Client: The target is a bacterial FKBP-type peptidyl-prolyl cis-trans isomerase: MTTNPSGLQFEDTEVGTGLEAKAGQRVTVHYTGWLFKNGNKGKKFDSSKDRGDPFRFALGGGEVIRGWDEGVQGMKVGGTRMLVIPADMGYGARGAGGVIPPNATLLFEVELLSV

The starting nanobody, numbered sequentially, is: DVQLQASGGGSVQAGGSLRLSCVASQNKIIFYEMGWYRQVPGSQRERVALITVEGTSYAGSVEGRFTISRDNAKNSIYLQMNNLKPEDSAVYYCRALGLRDYWGQGTQVTVSS

This is the structural model for those sequences.
Amino acid sequence: MTTNPSGLQFEDTEVGTGLEAKAGQRVTVHYTGWLFKNGNKGKKFDSSKDRGDPFRFALGGGEVIRGWDEGVQGMKVGGTRMLVIPADMGYGARGAGGVIPPNATLLFEVELLSV
Amino acid sequence: DVQLQASGGGSVQAGGSLRLSCVASQNKIIFYEMGWYRQVPGSQRERVALITVEGTSYAGSVEGRFTISRDNAKNSIYLQMNNLKPEDSAVYYCRALGLRDYWGQGTQVTVSS
């Protein structure tokens, strides 16, 4: 895994062959998210694949948690990236509705479908 | 794109009741937390009620008078407001938190003495 100065960690499990995702673009992804506890994949809390409906957002626009805005940049279409997102780039000390506990580290698998 | 549409506001006498509704335009996105906030001009937006998988919570000023509920089939939340007081007058906003933080446009509640 590569660790950014922000503390975000990532690893491409597949490197895409298509266009590169850059800030300012609206990108479309599939994702799965798990809690990340003691270096291990924990409980799955969300997946766009369970709905069969890809998720679209403005990259770098603040529409998603900071870990996504940083971590999806540089992916290429057709690629898959694992993101380990520290709490301060996710939902912080507050968490989210009991689905995301306070101070949770998150693991996401993100597949870039289009830019 | 998901939009939240809040409705049900209006004018009512003190002691009266109103029921606010908030409908998400799509039901395909998972919301980890949903809730109602309110804002009086010149003040910060304050939390009124939250609903999550763990249950509900309320601001102390409305506890016992307001009830939040959720209908996942209609992708909606509601706020039943009973025994309304003039200090409950505000613009009420619904919020849904998932990967994105979504806010509704707001609906005005005005409570007369």

Consultant: All structures and outcomes here are computed, with no experimental check.

Client: What does Y32→K + L99→Q do to the binder?

Consultant: It is predicted to be strongly deleterious, leaving no reliable pose. Binder Y32 in CDR1 hydrogen-bonds to target D46 and lies against F45, Y91, A96, V99 and I100. Binder L99 in CDR3 occupies an aromatic pocket formed by target Y31, F55, W68 and F108. Polar replacements probably suit neither site, though their effects cannot be separated here.

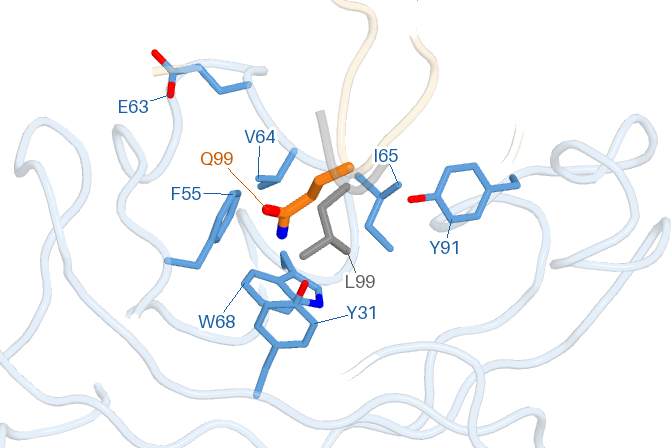
L99→Q overlaid on the earlier pose near target Y31, F55 and W68, with the old side chain gray, the new orange and the target blue. These views use one predicted model apiece and draw its polar contacts as dashes; the text follows the consensus of the predictions, so the two can differ.

Client: And T52→P + L99→R?

Consultant: This also scores far below the start, with no dependable pose. Arginine would bury a charge in the pocket, while proline may distort CDR2 where T52 meets target G97. Either could be responsible.

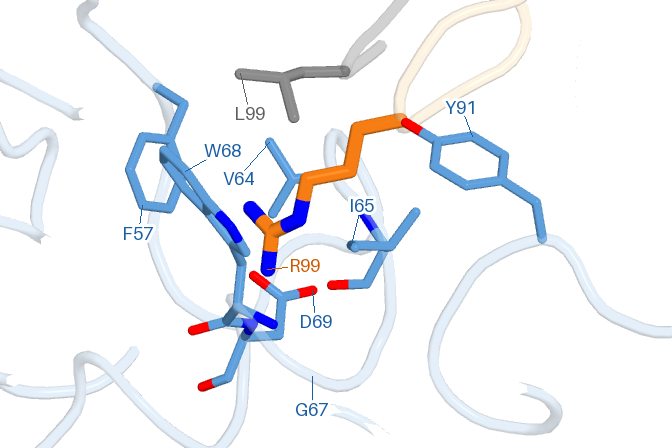
L99→R overlaid on the earlier pose near target V64, I65 and W68.

Client: What about T52→S + R100→A?

Consultant: The pair is predicted to be beneficial and becomes the running best. S52 adds a hydrogen bond to the backbone of target G97. In CDR3, alanine gives up a salt bridge to target E63 and only grazes F55, but removes a positive charge near R26. Binder E33 also loses its salt bridge to target R94, so neither bridge seems essential.

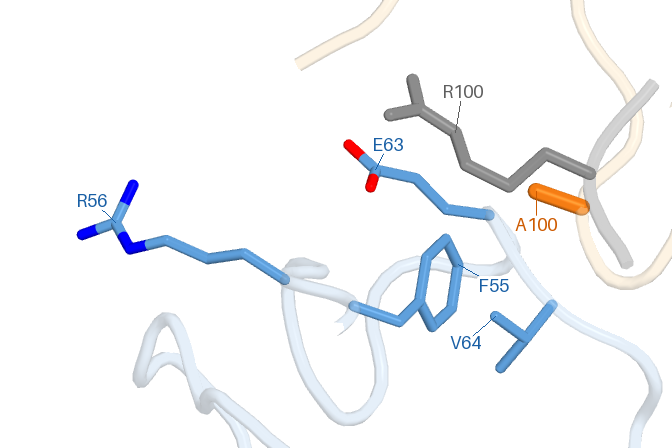
R100→A beside target F55, E63 and V64.

Client: How does I30→Y fare?

Consultant: It scores above the running best and is carried forward. This CDR1 position keeps its contact with target D46 and trades R51 for V99. The longer aromatic side chain plausibly helps by reaching that hydrophobic loop residue.

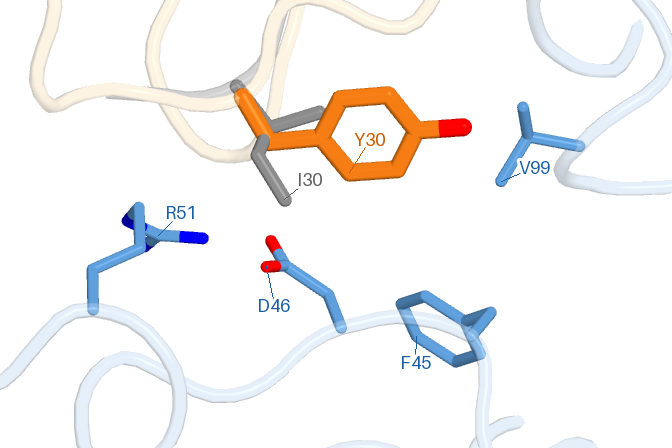
I30→Y among target F45, D46, R51 and V99.

Client: And L99→Y?

Consultant: It is predicted to bind far worse, and no convincing pose emerges. Leucine fits the pocket while its backbone hydrogen-bonds to target I65. Tyrosine's rigid ring and hydroxyl may be too much for that space.

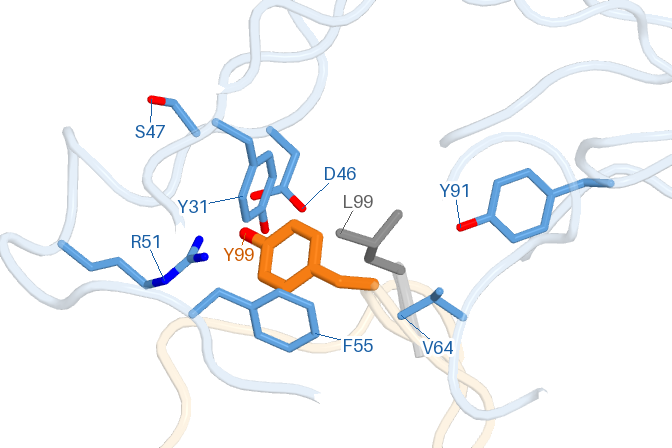
L99→Y overlaid on the earlier pose near target Y31, F55 and Y91.

Client: What happens with L99→M + A100→T?

Consultant: The variant scores below the running best. Methionine retains leucine's pocket contacts but loses the backbone bond to target I65, and threonine presses more closely on F55 and E63. Methionine's flexibility or threonine's bulk could be the cost.

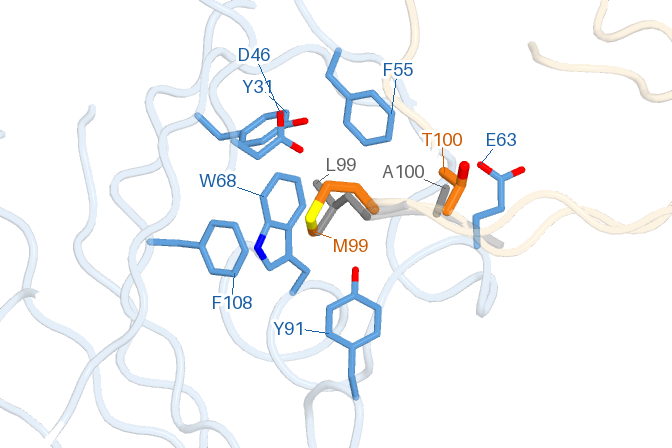
L99→M + A100→T near target Y31, F55, E63 and W68.

Client: And L99→I?

Consultant: This is predicted to be beneficial and gives a new running best. Isoleucine touches the same aromatic walls, and binder E33 regains a hydrogen bond to the target G97 backbone. The I65 bond disappears here too, so it appears dispensable. Isoleucine's branched shape may simply fit better.

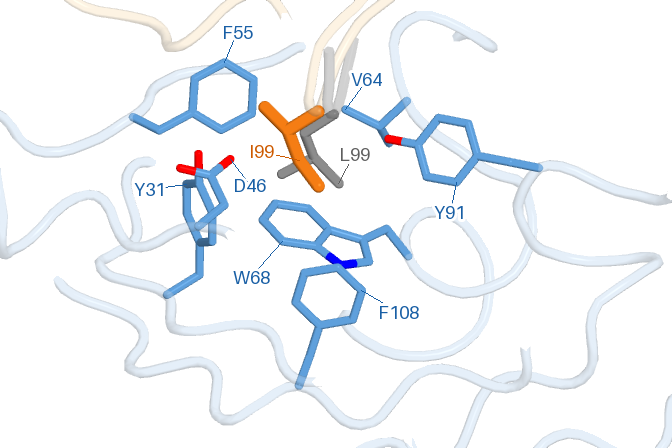
L99→I among target Y31, F55, W68 and F108.

Client: What does S52→T do?

Consultant: The reversion is predicted to be neutral, so serine stays. Threonine still touches target G97, although hydrogen bonds from binder position 52 to G97 and binder E54 to G98 vanish. That suggests the earlier paired gain came mainly from R100→A.

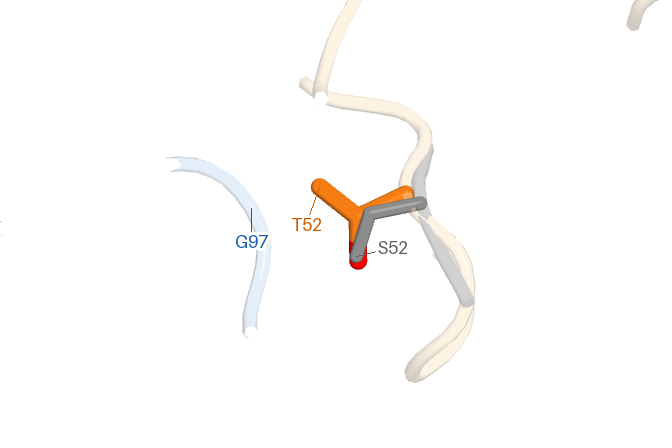
S52→T beside target G97.

Client: How about I29→V?

Consultant: It scores level with the running best, which keeps isoleucine. Both side chains rest against target F55 from CDR1, so the extra carbon seems to matter little.

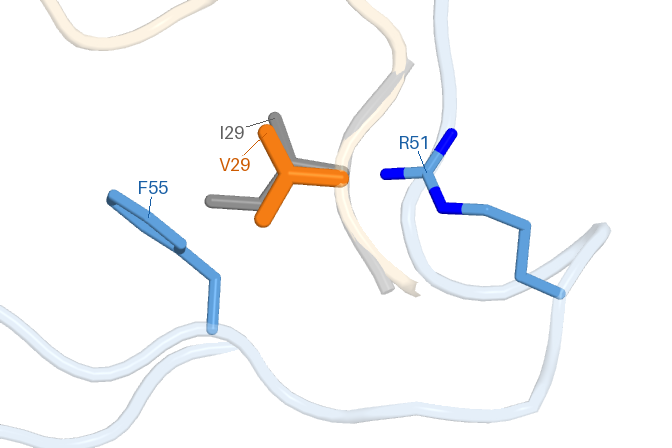
I29→V near target R51 and F55.

Client: And R95→F?

Consultant: The predicted effect is strongly deleterious. Binder R95 in CDR3 sits near target R94, and phenylalanine removes that like-charge pairing and touches G97. However, the pose shifts: binder D1 loses its salt bridge to target R26, and binder I29 leaves F55. The displacement probably outweighs any electrostatic relief.

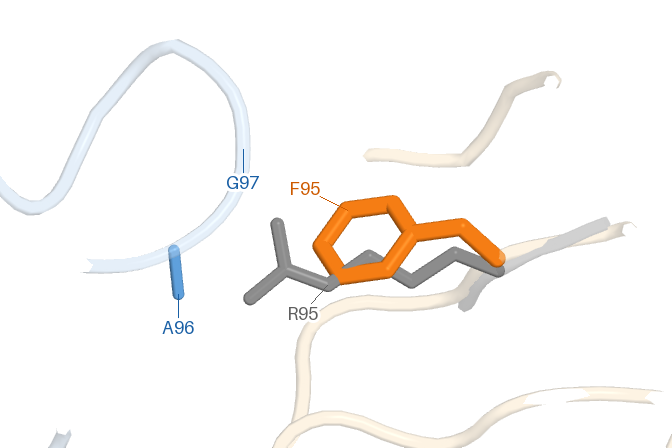
R95→F near target A96 and G97, with the old binder overlaid on the new pose.

Client: What about Y32→R?

Consultant: It is predicted to bind much worse, with no trustworthy pose. Arginine could in principle pair with target D46, but it seems a poor substitute for a ring that both hydrogen-bonds there and covers the surrounding hydrophobic surface.

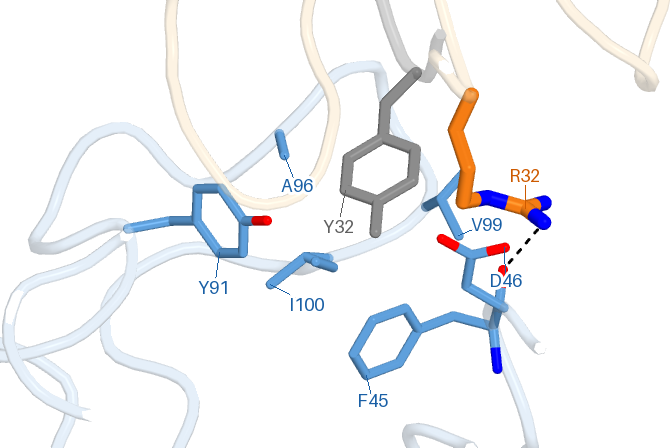
Y32→R among target F45, D46, Y91 and V99.

Client: And A100→L?

Consultant: This scores far below the running best. Leucine extends contact from target F55 to E63 and V64, yet binder Y30 loses touch with target V99. Bulk at the pocket's rim may disturb how the nanobody sits.

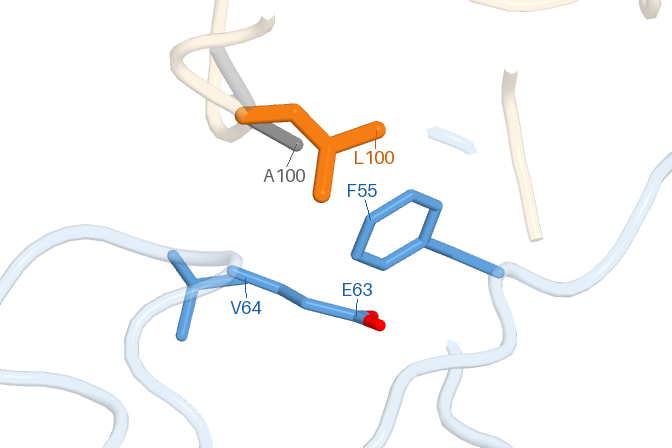
A100→L beside target F55, E63 and V64.

Client: How does N27→I come out?

Consultant: It is predicted to be strongly deleterious, and the pose becomes uncertain. Binder N27 has no lasting contact with the target, so the contacts offer no explanation. It might support the shape of CDR1.

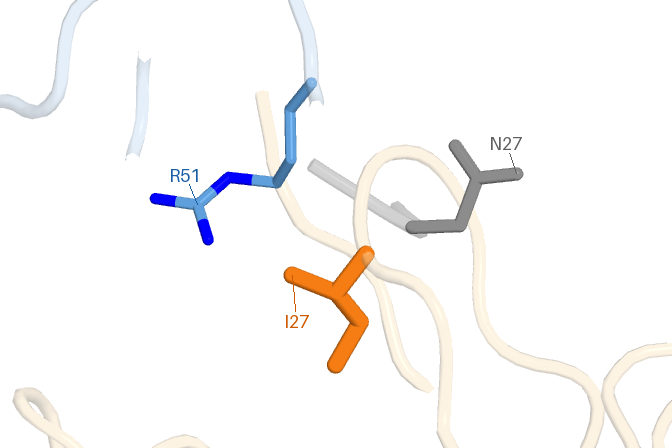
N27→I near target R51.

Client: And D101→E?

Consultant: The prediction is neutral, and aspartate stays. This CDR3 residue bonds to target E63 backbone to backbone, which works with either side chain.

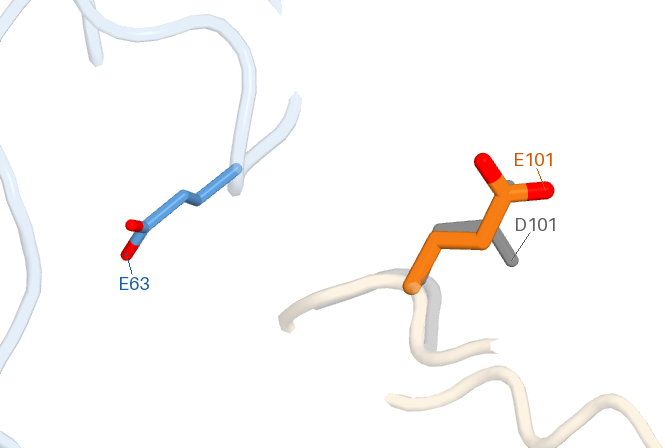
D101→E beside target E63.

Client: What about E33→G + L97→A?

Consultant: The variant is predicted to bind far worse. In CDR1, glycine loses the hydrogen bond to target G97. In CDR3, alanine keeps target A96 but no longer reaches Y91. Binder K28 also loses target R51 and D53, and new contacts elsewhere apparently fail to compensate. Neither substitution can be singled out.

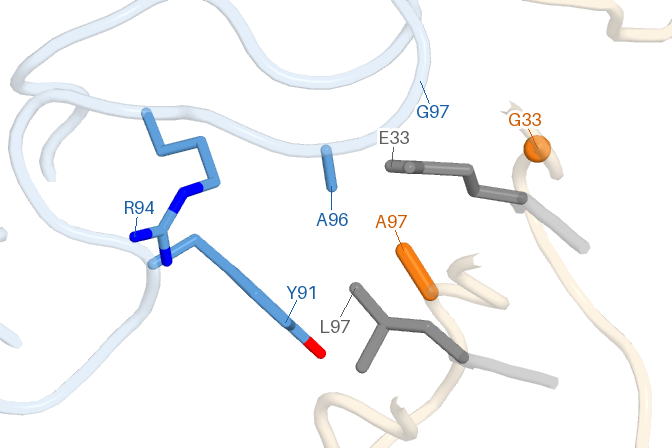
E33→G + L97→A near target Y91, R94, A96 and G97.

Client: And Y30→N + I99→F?

Consultant: It scores far below the running best. Asparagine hydrogen-bonds to target D46 but gives up V99. Phenylalanine keeps the pocket contacts, adds V64 and restores the backbone bond to I65. Despite those additions, the lost V99 contact, crowding in the pocket, or both may dominate.

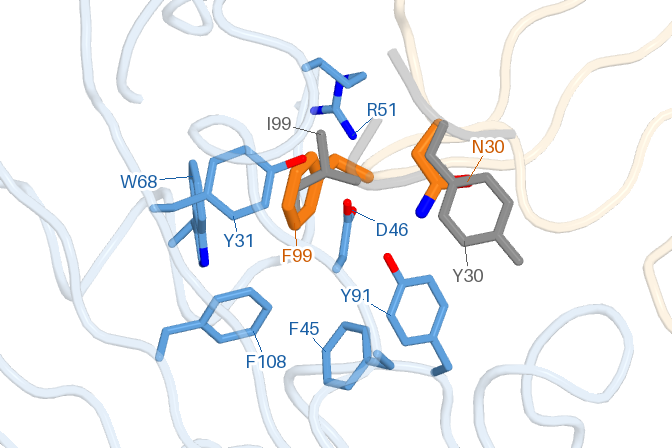
Y30→N + I99→F near target Y31, D46, W68 and F108.

Client: Which design is best overall?

Consultant: The one carrying I30→Y + T52→S + L99→I + R100→A, which has a confident modelled interface and is predicted to bind far better than the start: DVQLQASGGGSVQAGGSLRLSCVASQNKIYFYEMGWYRQVPGSQRERVALISVEGTSYAGSVEGRFTISRDNAKNSIYLQMNNLKPEDSAVYYCRALGIADYWGQGTQVTVSS

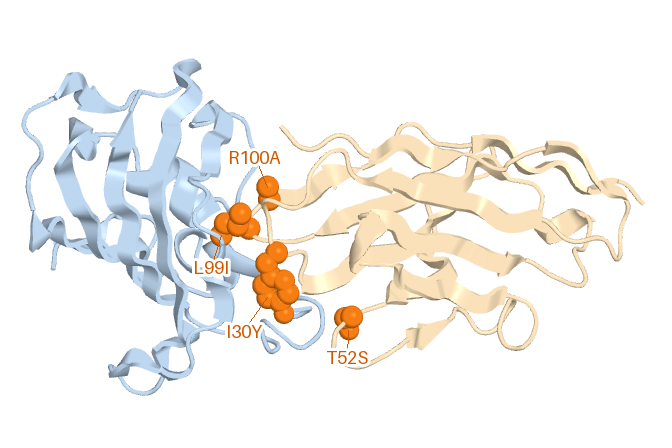
The final complex, with the target pale blue, the binder pale orange and the changed side chains as orange spheres.

Client: What does this target want from a binder?

Consultant: The predictions favor a compact, branched hydrophobic residue at binder position 99, ideally isoleucine, in the pocket of target Y31, F55, W68 and F108, with a small alanine beside it at 100. They favor tyrosine at 32, spanning target D46 and its hydrophobic neighbors, and another at 30, reaching V99. Binder E33 and L97 seem worth keeping against target G97 and Y91, though they only change together. Positions 29, 52 and 101 tolerate conservative swaps.

The predictions argue against a positive charge at 32, bulk at 100 and tyrosine at 99, and less certainly against polar residues or phenylalanine at 99. They also favor retaining binder N27 and R95, even though neither makes an obviously helpful contact.